# Fitting a helical minibinder to a gp53-like domain

A protein surface built from β-strands poses a mixed chemical problem. Oily side chains, which favor being buried, lie beside polar groups, which need hydrogen bonds from water or from a partner. The target here, a putative tail fiber protein from Leptotrichia with a gp53-like C-terminal domain, presents such a surface to a helical minibinder of 68 residues. Nothing here is measured: all structures and effects on binding are a model's predictions.

Target sequence: MGNNYVELPSGLIIQWGENYFEGLSDVPGSTLIKNINFPKIFKQRCINVQISGNYNYSDESLEVILNSSSLTKNSFTLQVMRQRGGGGDKGGFFWQAIGF

Starting binder: MVEEIEKVVETTDDMEIIMEALAKTLKKLGSEKEIGEFLMELAEKGEDNIRHRNFYRFLKITALALLS

This is the structural model for those sequences.
Amino acid sequence: MGNNYVELPSGLIIQWGENYFEGLSDVPGSTLIKNINFPKIFKQRCINVQISGNYNYSDESLEVILNSSSLTKNSFTLQVMRQRGGGGDKGGFFWQAIGF
Amino acid sequence: MVEEIEKVVETTDDMEIIMEALAKTLKKLGSEKEIGEFLMELAEKGEDNIRHRNFYRFLKITALALLS
Repeated sequence: MGNNYVELPSGLIIQWGENYFEGLSDVPGSTLIKNINFPKIFKQRCINVQISGNYNYSDESLEVILNSSSLTKNSFTLQVMRQRGGGGDKGGFFWQAIGF
Repeated sequence: MVEEIEKVVETTDDMEIIMEALAKTLKKLGSEKEIGEFLMELAEKGEDNIRHRNFYRFLKITALALLS
């Protein structure tokens, strides 16, 4: 219901969201790349993003990887990797970001 | 205040609900130091929580940034 961000007195901004992916191959080692835009553009830079699975939409055969070099003021890039075959091609994840 | 957030974390896996509750609480704190100390206390109480470990890691990273 809110804007999915809060600005702290120091000027730090905390943001969060839930996003989805689809079309991940069933072959182990396969990857999918997803770019996620922040609700609010950070004024200077994004410091860190943490990712967690939404288990209602994802199975445990997946590994979610965030490369810290992908953090920009307005986005980050998520890599999803298939660890074992036999899972679904779709998933959901939650994320939290901090920056200034 | 910490117990209120812990209760929310234990009652739902919806991170949007958890983060909205957290943001509401943080707005009541007046300073970077107060926020950093609150987040550190919350993160330390949750450090063994495997189900929500990434949430608690985020809290600790944020607290360290505020207190440094």

At the start, the binder's helix 2 lies against target Val6, Leu8, Trp16, Phe94 and Gln96. Helix 3 meets target Leu8, Pro9 and Ser10, while helix 4 covers a patch that includes target Asn48, Gln50 and Ile98. All mutations are in the binder. Each variant is made from, and compared with, the working design, meaning the best one so far.

## The C-terminus and the faces of helices 2 and 4

Q: What does Ser68Gln do at the binder's last residue?

A: The variant ranks about the same and is not kept. Neither serine nor the longer glutamine makes a lasting contact with the target. Elsewhere, binder Glu16 now sits near target Glu18, another negative charge.

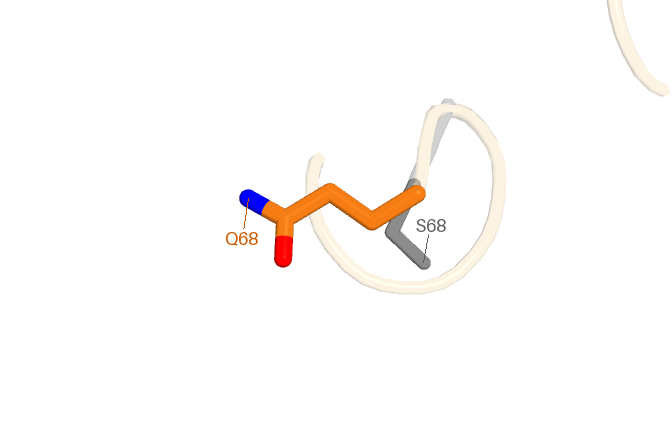
Ser68Gln, with the old side chain gray and the new one orange; target residues, blue in close-ups, are too distant to appear here. Throughout, dashed lines are the polar contacts of just the one model drawn; only those that persist from model to model count as bonds in the text.

Q: How does Met15Trp/Met19Phe/Ala23Glu fare on helix 2?

A: It ranks far lower, and the model cannot place it reliably. Between them, the original residues touch target Val6, Trp16, Phe94 and Gln96. Rigid rings may fit worse than flexible methionines, and glutamate brings a charge to an oily spot, but the three effects are entangled.

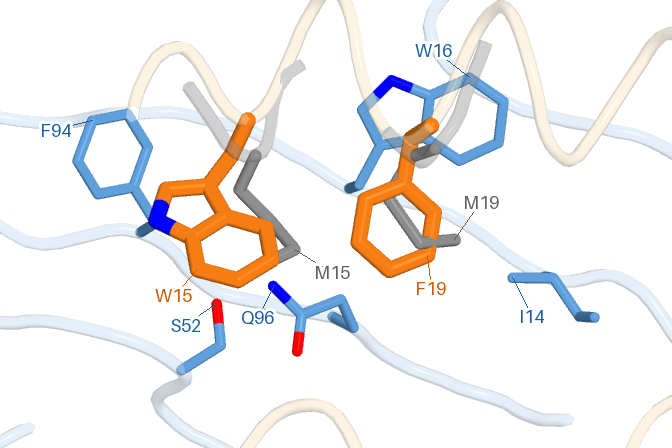
Met15Trp/Met19Phe beside target Ile14, Trp16, Ser52, Phe94 and Gln96.

Q: What follows from Phe58Asp on helix 4?

A: Predicted binding is far weaker. The phenylalanine rests against target Ile14, Gln50, Gln96, Ala97 and Ile98, whereas the variant has no dependable bound arrangement. A short carboxylate probably cannot cover that patch and is costly to remove from water.

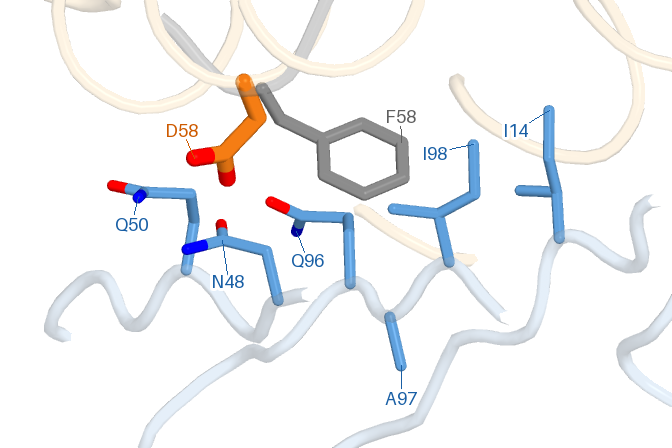
Phe58Asp, laid onto the earlier design's pose, with target Ile14, Gln50, Gln96 and Ile98.

Q: Where does Glu20Leu/Ala23Gly/Arg57Phe land?

A: It comes out far behind in the prediction, with its placement uncertain. Binder Glu20 originally hydrogen-bonds to the backbone of target Gly2, binder Ala23 touches target Val6 and Trp16, and binder Arg57 grazes target Gln50. A leucine side chain cannot make that hydrogen bond, and glycine tends to loosen helices, though no mutation can be blamed individually.

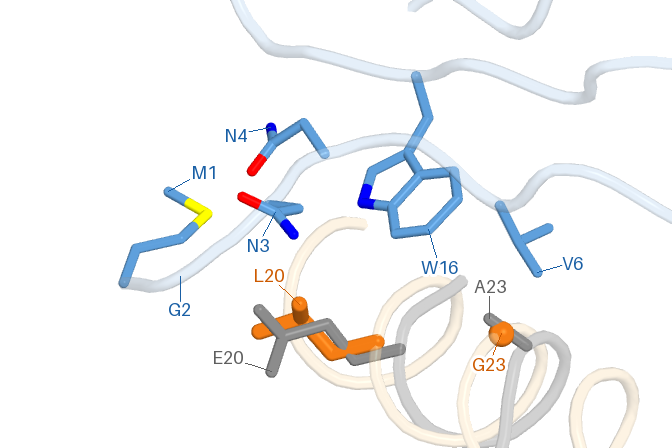
Glu20Leu/Ala23Gly near target Gly2, Val6 and Trp16.

Q: What is the effect of Leu26Glu on helix 2?

A: The variant is far inferior by the score. The leucine lies against target Leu8, and with glutamate the model finds no convincing complex. The likely cause is a charge placed where two hydrocarbon side chains shield each other from water.

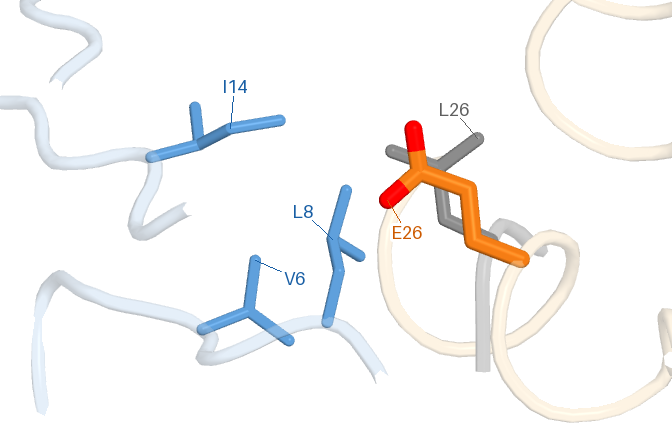
Leu26Glu with target Val6, Leu8 and Ile14.

Q: What does Met19Phe do on its own?

A: It ranks lower. The methionine meets target Trp16 and Gln96, while the phenylalanine variant cannot be positioned with confidence. Both side chains are hydrophobic, so this position seems to depend on shape or flexibility as well.

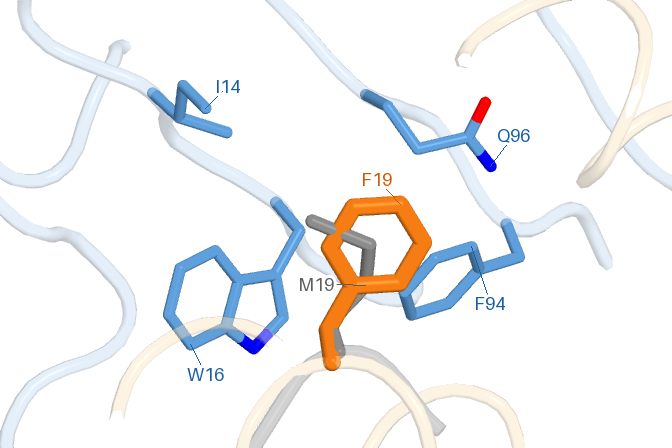
Met19Phe among target Ile14, Trp16, Phe94 and Gln96.

Q: How does Met15Ile/Glu32Pro/Phe58Ala compare?

A: Predicted binding is weaker, so the starting sequence remains the working design. There, binder Met15 touches target Phe94 and Gln96, binder Glu32 touches target Ser10, and binder Phe58 covers the patch around target Ile98. The variant has no reliable pose. Losing the ring is a plausible cause, but the other mutations may contribute.

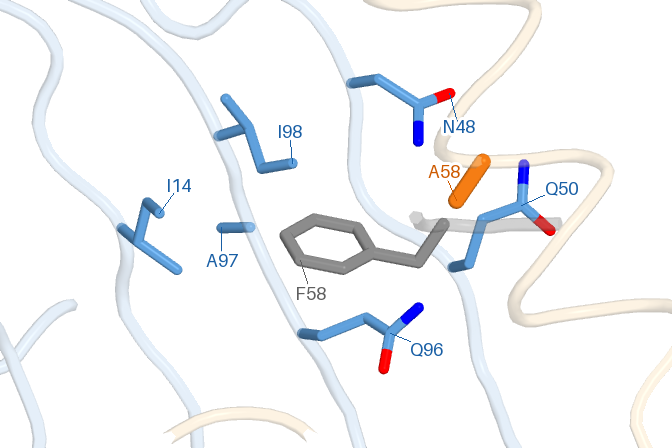
Phe58Ala facing target Ile14, Gln50, Gln96 and Ile98.

## Helix 1 and the start of helix 2

Q: What happens with Val8Ala on helix 1?

A: It ranks higher and becomes the working design. Neither valine nor alanine has a steady target contact here. Elsewhere, binder Glu16 gains packing against target Gly17, Glu18 and Phe94, while binder Ile35 loses target Leu8. A smaller side chain may let the helices settle differently, but the contacts offer no direct explanation.

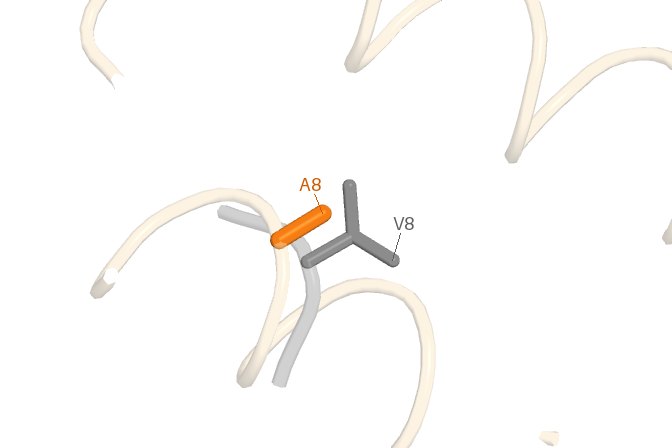
Val8Ala, with no target residue close enough to draw.

Q: What about Glu10Lys on the same helix?

A: The prediction is about level, and the mutation is left behind. Neither residue engages the target, which probably explains why reversing the charge matters so little.

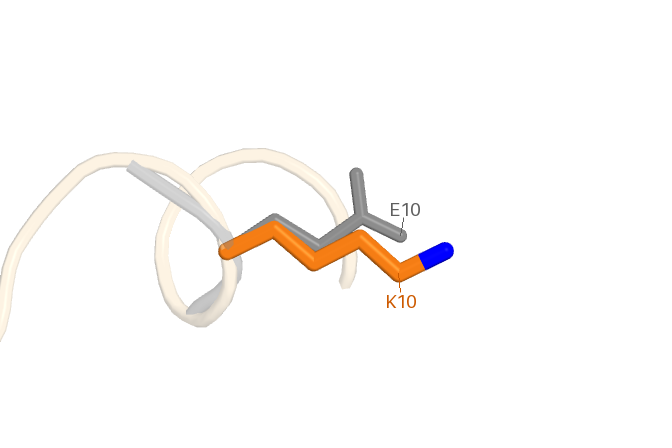
Glu10Lys, with no target residue in drawing range.

Q: What does Glu16Phe do on helix 2?

A: Predicted binding is stronger, and the mutation joins Val8Ala in the working design. The glutamate hydrogen-bonds to the backbone of target Glu18, but also sits near that residue's negative charge. Phenylalanine gives up the bond, keeps the packing against target Gly17, Glu18 and Phe94, and adds target Met1 and Trp16. Less repulsion and more buried nonpolar surface probably both help.

The neighbors adjust too. Binder Met19 and Leu22 reach target Ile14, binder Leu26 meets target Leu8, and binder Asp14 is no longer near target Glu18, although helix 3 loses contacts with target Pro9 and Ser10.

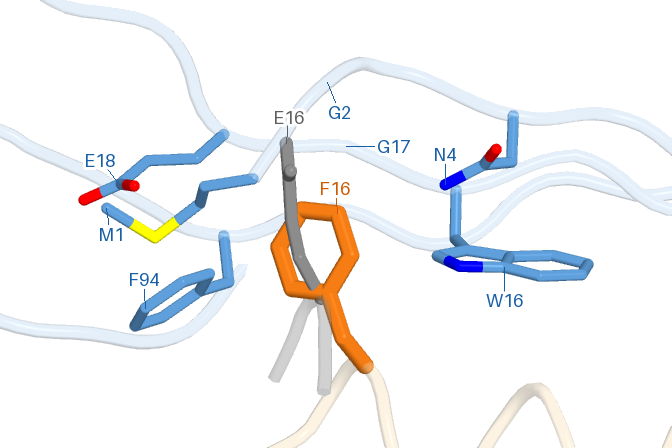
Glu16Phe with target Met1, Trp16, Gly17, Glu18 and Phe94.

## Helix 3 and the loop before it

Q: How does Lys45Arg fare on helix 3?

A: It ranks about the same, so lysine stays. The swap preserves a positive charge at a position where neither side chain holds on to the target.

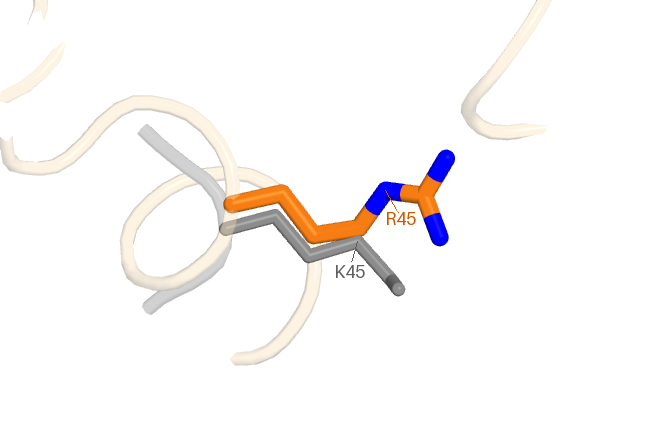
Lys45Arg, with no target residue near enough to show.

Q: What comes of Ile35Thr on that helix?

A: The variant comes out far behind in the prediction. Isoleucine rests on target Leu12, whereas threonine only brushes target Leu8. Despite some new contacts elsewhere, binder Met19 and Leu22 lose target Ile14, and the backbone of binder Phe58 loses its hydrogen bond to target Asn48. The smaller, more polar residue may withdraw support that helps seat the whole bundle.

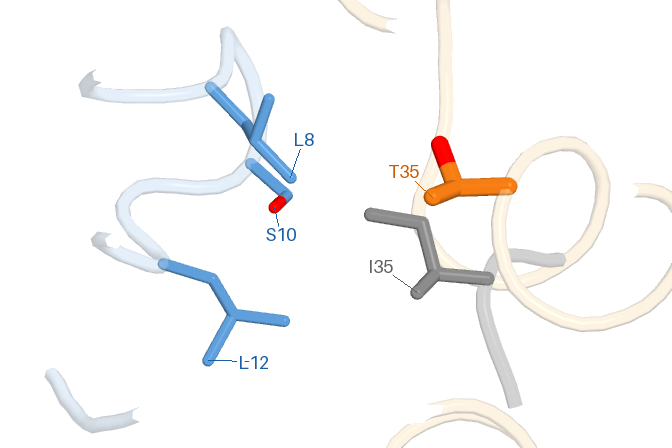
Ile35Thr beside target Leu8, Ser10 and Leu12.

Q: What does Gly30Pro do in the loop?

A: It is far inferior by the score. The glycine's faint contact with target Ser10 disappears, and binder Met19 and Leu22 again lose target Ile14. So small a local loss hardly explains the drop. Glycine can adopt backbone angles forbidden to proline, and the turn between the helices may need them.

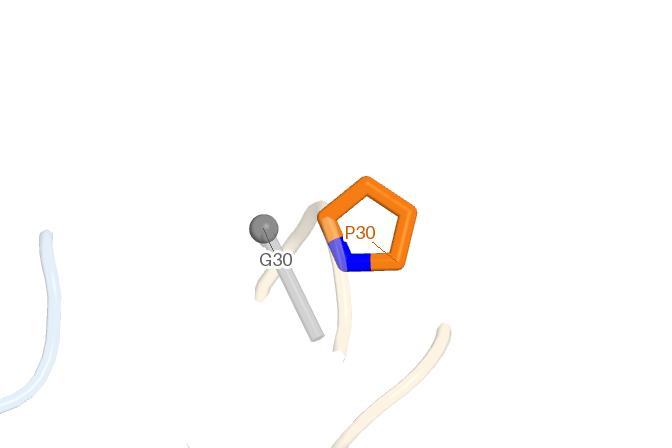
Gly30Pro, with the old binder laid onto the new pose and no target residue close enough to draw.

## Across the strands, from helix 2 to helix 4

Q: Where does Ala23Phe rank?

A: It ranks far lower. The ring keeps alanine's contacts with target Val6 and Trp16 and adds target Ile14, but the binder shifts. Its Met19 and Leu22 leave target Ile14, and its Leu26 leaves target Leu8. A bulky residue here apparently gains contact at its neighbors' expense.

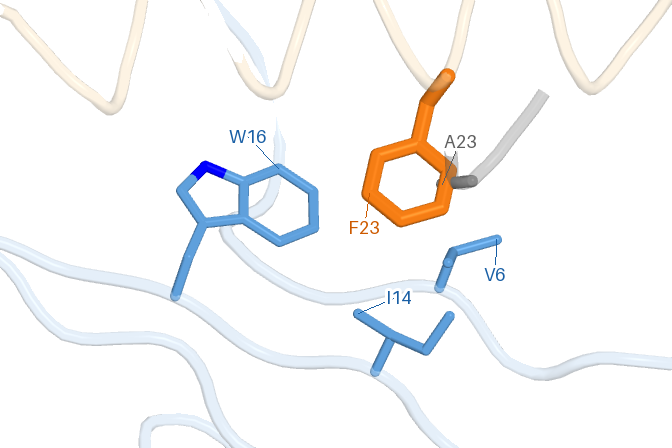
Ala23Phe against target Val6, Ile14 and Trp16.

Q: What is the result of Asn54Tyr/Phe58Trp/Ala65Val on helix 4?

A: Predicted binding is weaker. Tyrosine touches target Gln50 but lacks asparagine's hydrogen bond to the backbone of target Ile51. Tryptophan keeps phenylalanine's packing partners without the backbone hydrogen bond to target Asn48, and valine firms up a contact with target Ile47. Other binder residues lose packing against target Ile14 and Asn48. The lost bonds may outweigh the added bulk, though the mutations cannot be judged separately.

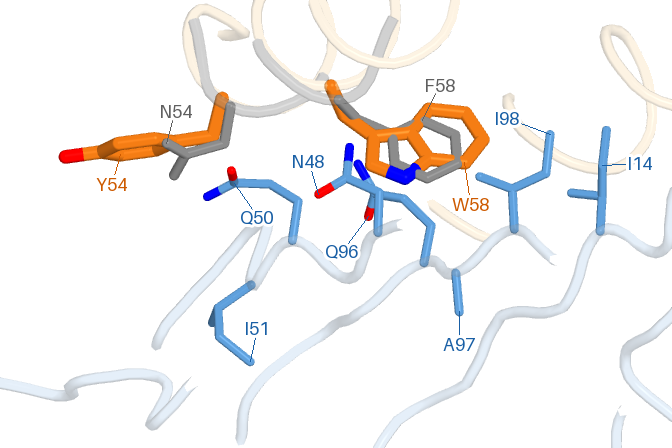
Asn54Tyr/Phe58Trp with target Asn48, Gln50, Ile51, Gln96 and Ile98.

Q: How does Phe16Trp compare?

A: It is roughly equal by the score, and phenylalanine stays. Tryptophan retains target Met1, Trp16 and Phe94, while trading target Gly17 and Glu18 for Gly2, Asn3 and Asn4. This part of the site seems to accommodate either aromatic side chain.

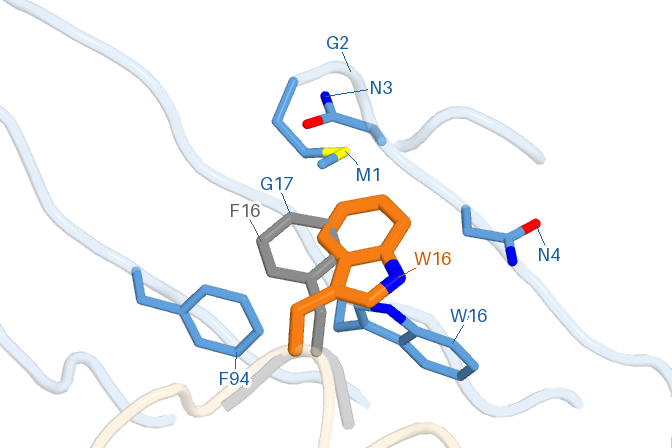
Phe16Trp near the target's Met1 through Asn4, Trp16 and Phe94.

Q: What happens with Phe58Ser?

A: It comes out behind in the prediction. Serine hydrogen-bonds to target Asn48 and still touches target Gln50 and Gln96, but no longer reaches target Ala97 or Ile98. Binder Met19 and Leu22 also lose target Ile14. A small polar group apparently cannot make up for the ring's coverage.

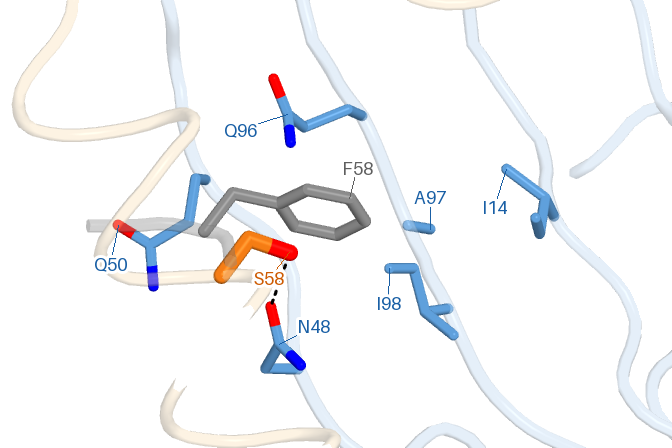
Phe58Ser with target Asn48, Gln50, Gln96, Ala97 and Ile98.

Q: What does Phe58His do?

A: Predicted binding is far weaker. Phenylalanine's broad contact around target Gln96 and Ile98 gives way to an uncertain pose. Histidine is aromatic, but its ring nitrogens may lack hydrogen-bond partners here. The contacts do not explain why it loses more than serine.

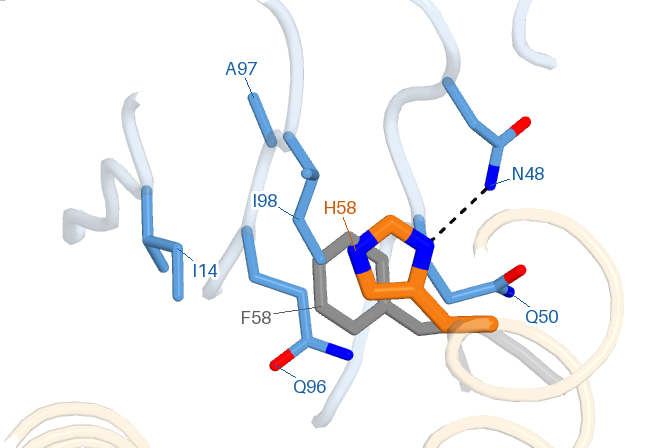
Phe58His among target Ile14, Asn48, Gln50, Gln96 and Ile98.

Q: How does Lys27Gln/Glu32Val/Ile61Asp fare?

A: It is superior by the score, and all three mutations are kept. Glutamine touches target Val6 as lysine does, and valine replaces glutamate against target Leu12. Aspartate only skims target Asn48, where isoleucine makes fuller contact, and binder Asn54 gains packing against target Gln50. Valine plausibly suits a leucine neighbor better than a charged residue does, but no variant isolates its contribution.

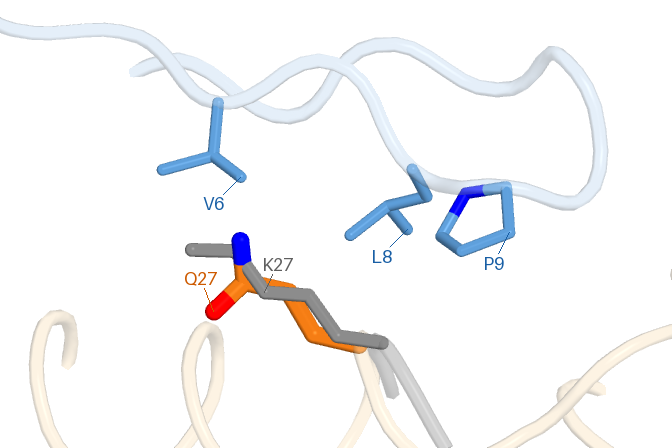
Lys27Gln beside target Val6, Leu8 and Pro9.

## The whole interface

The best design carries Val8Ala/Glu16Phe/Lys27Gln/Glu32Val/Ile61Asp. It ranks far higher than the start, and its interface is predicted with confidence.

Final binder: MVEEIEKAVETTDDMFIIMEALAKTLQKLGSVKEIGEFLMELAEKGEDNIRHRNFYRFLKDTALALLS

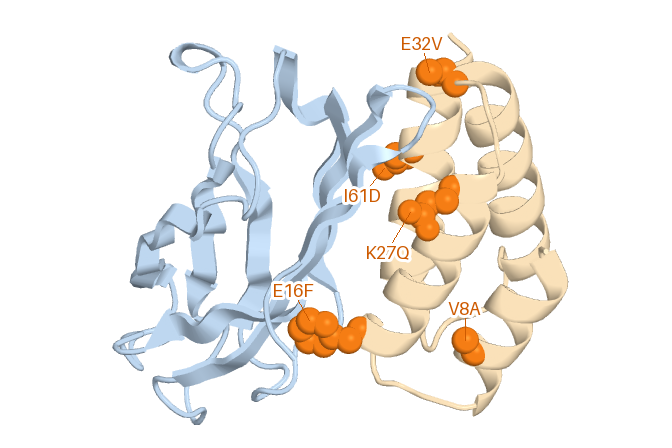
The final complex, with the target pale blue, the binder pale orange and the side chains that differ from the start as orange spheres.

The predictions favor a largely hydrophobic face on binder helix 2. Position 16 suits phenylalanine or tryptophan, beside target Trp16 and Phe94, better than an acid close to target Glu18. Flexible methionine at 19, small alanine at 23 and leucine at 26 continue that face across target Ile14, Val6 and Leu8.

On binder helix 3, they favor isoleucine at 35 against target Leu12, with glycine at 30 in the preceding loop. On helix 4, phenylalanine at 58 outranks every replacement tried, and binder Asn54 and Thr62 supply modelled hydrogen bonds to the target's Ile51 backbone and Asn48, respectively. Alanine at binder position 8 appears to help indirectly, while binder Gln27, Val32 and Asp61 are supported only as a set.

The predictions argue against a bulky ring at binder positions 19 or 23, a negative charge at 26, proline at 30, threonine at 35, and small or polar side chains at 58. Overall, they favor nonpolar side chains sized to let the helices lie close against the target's strands, with the hydrogen bonds of helix 4 left intact.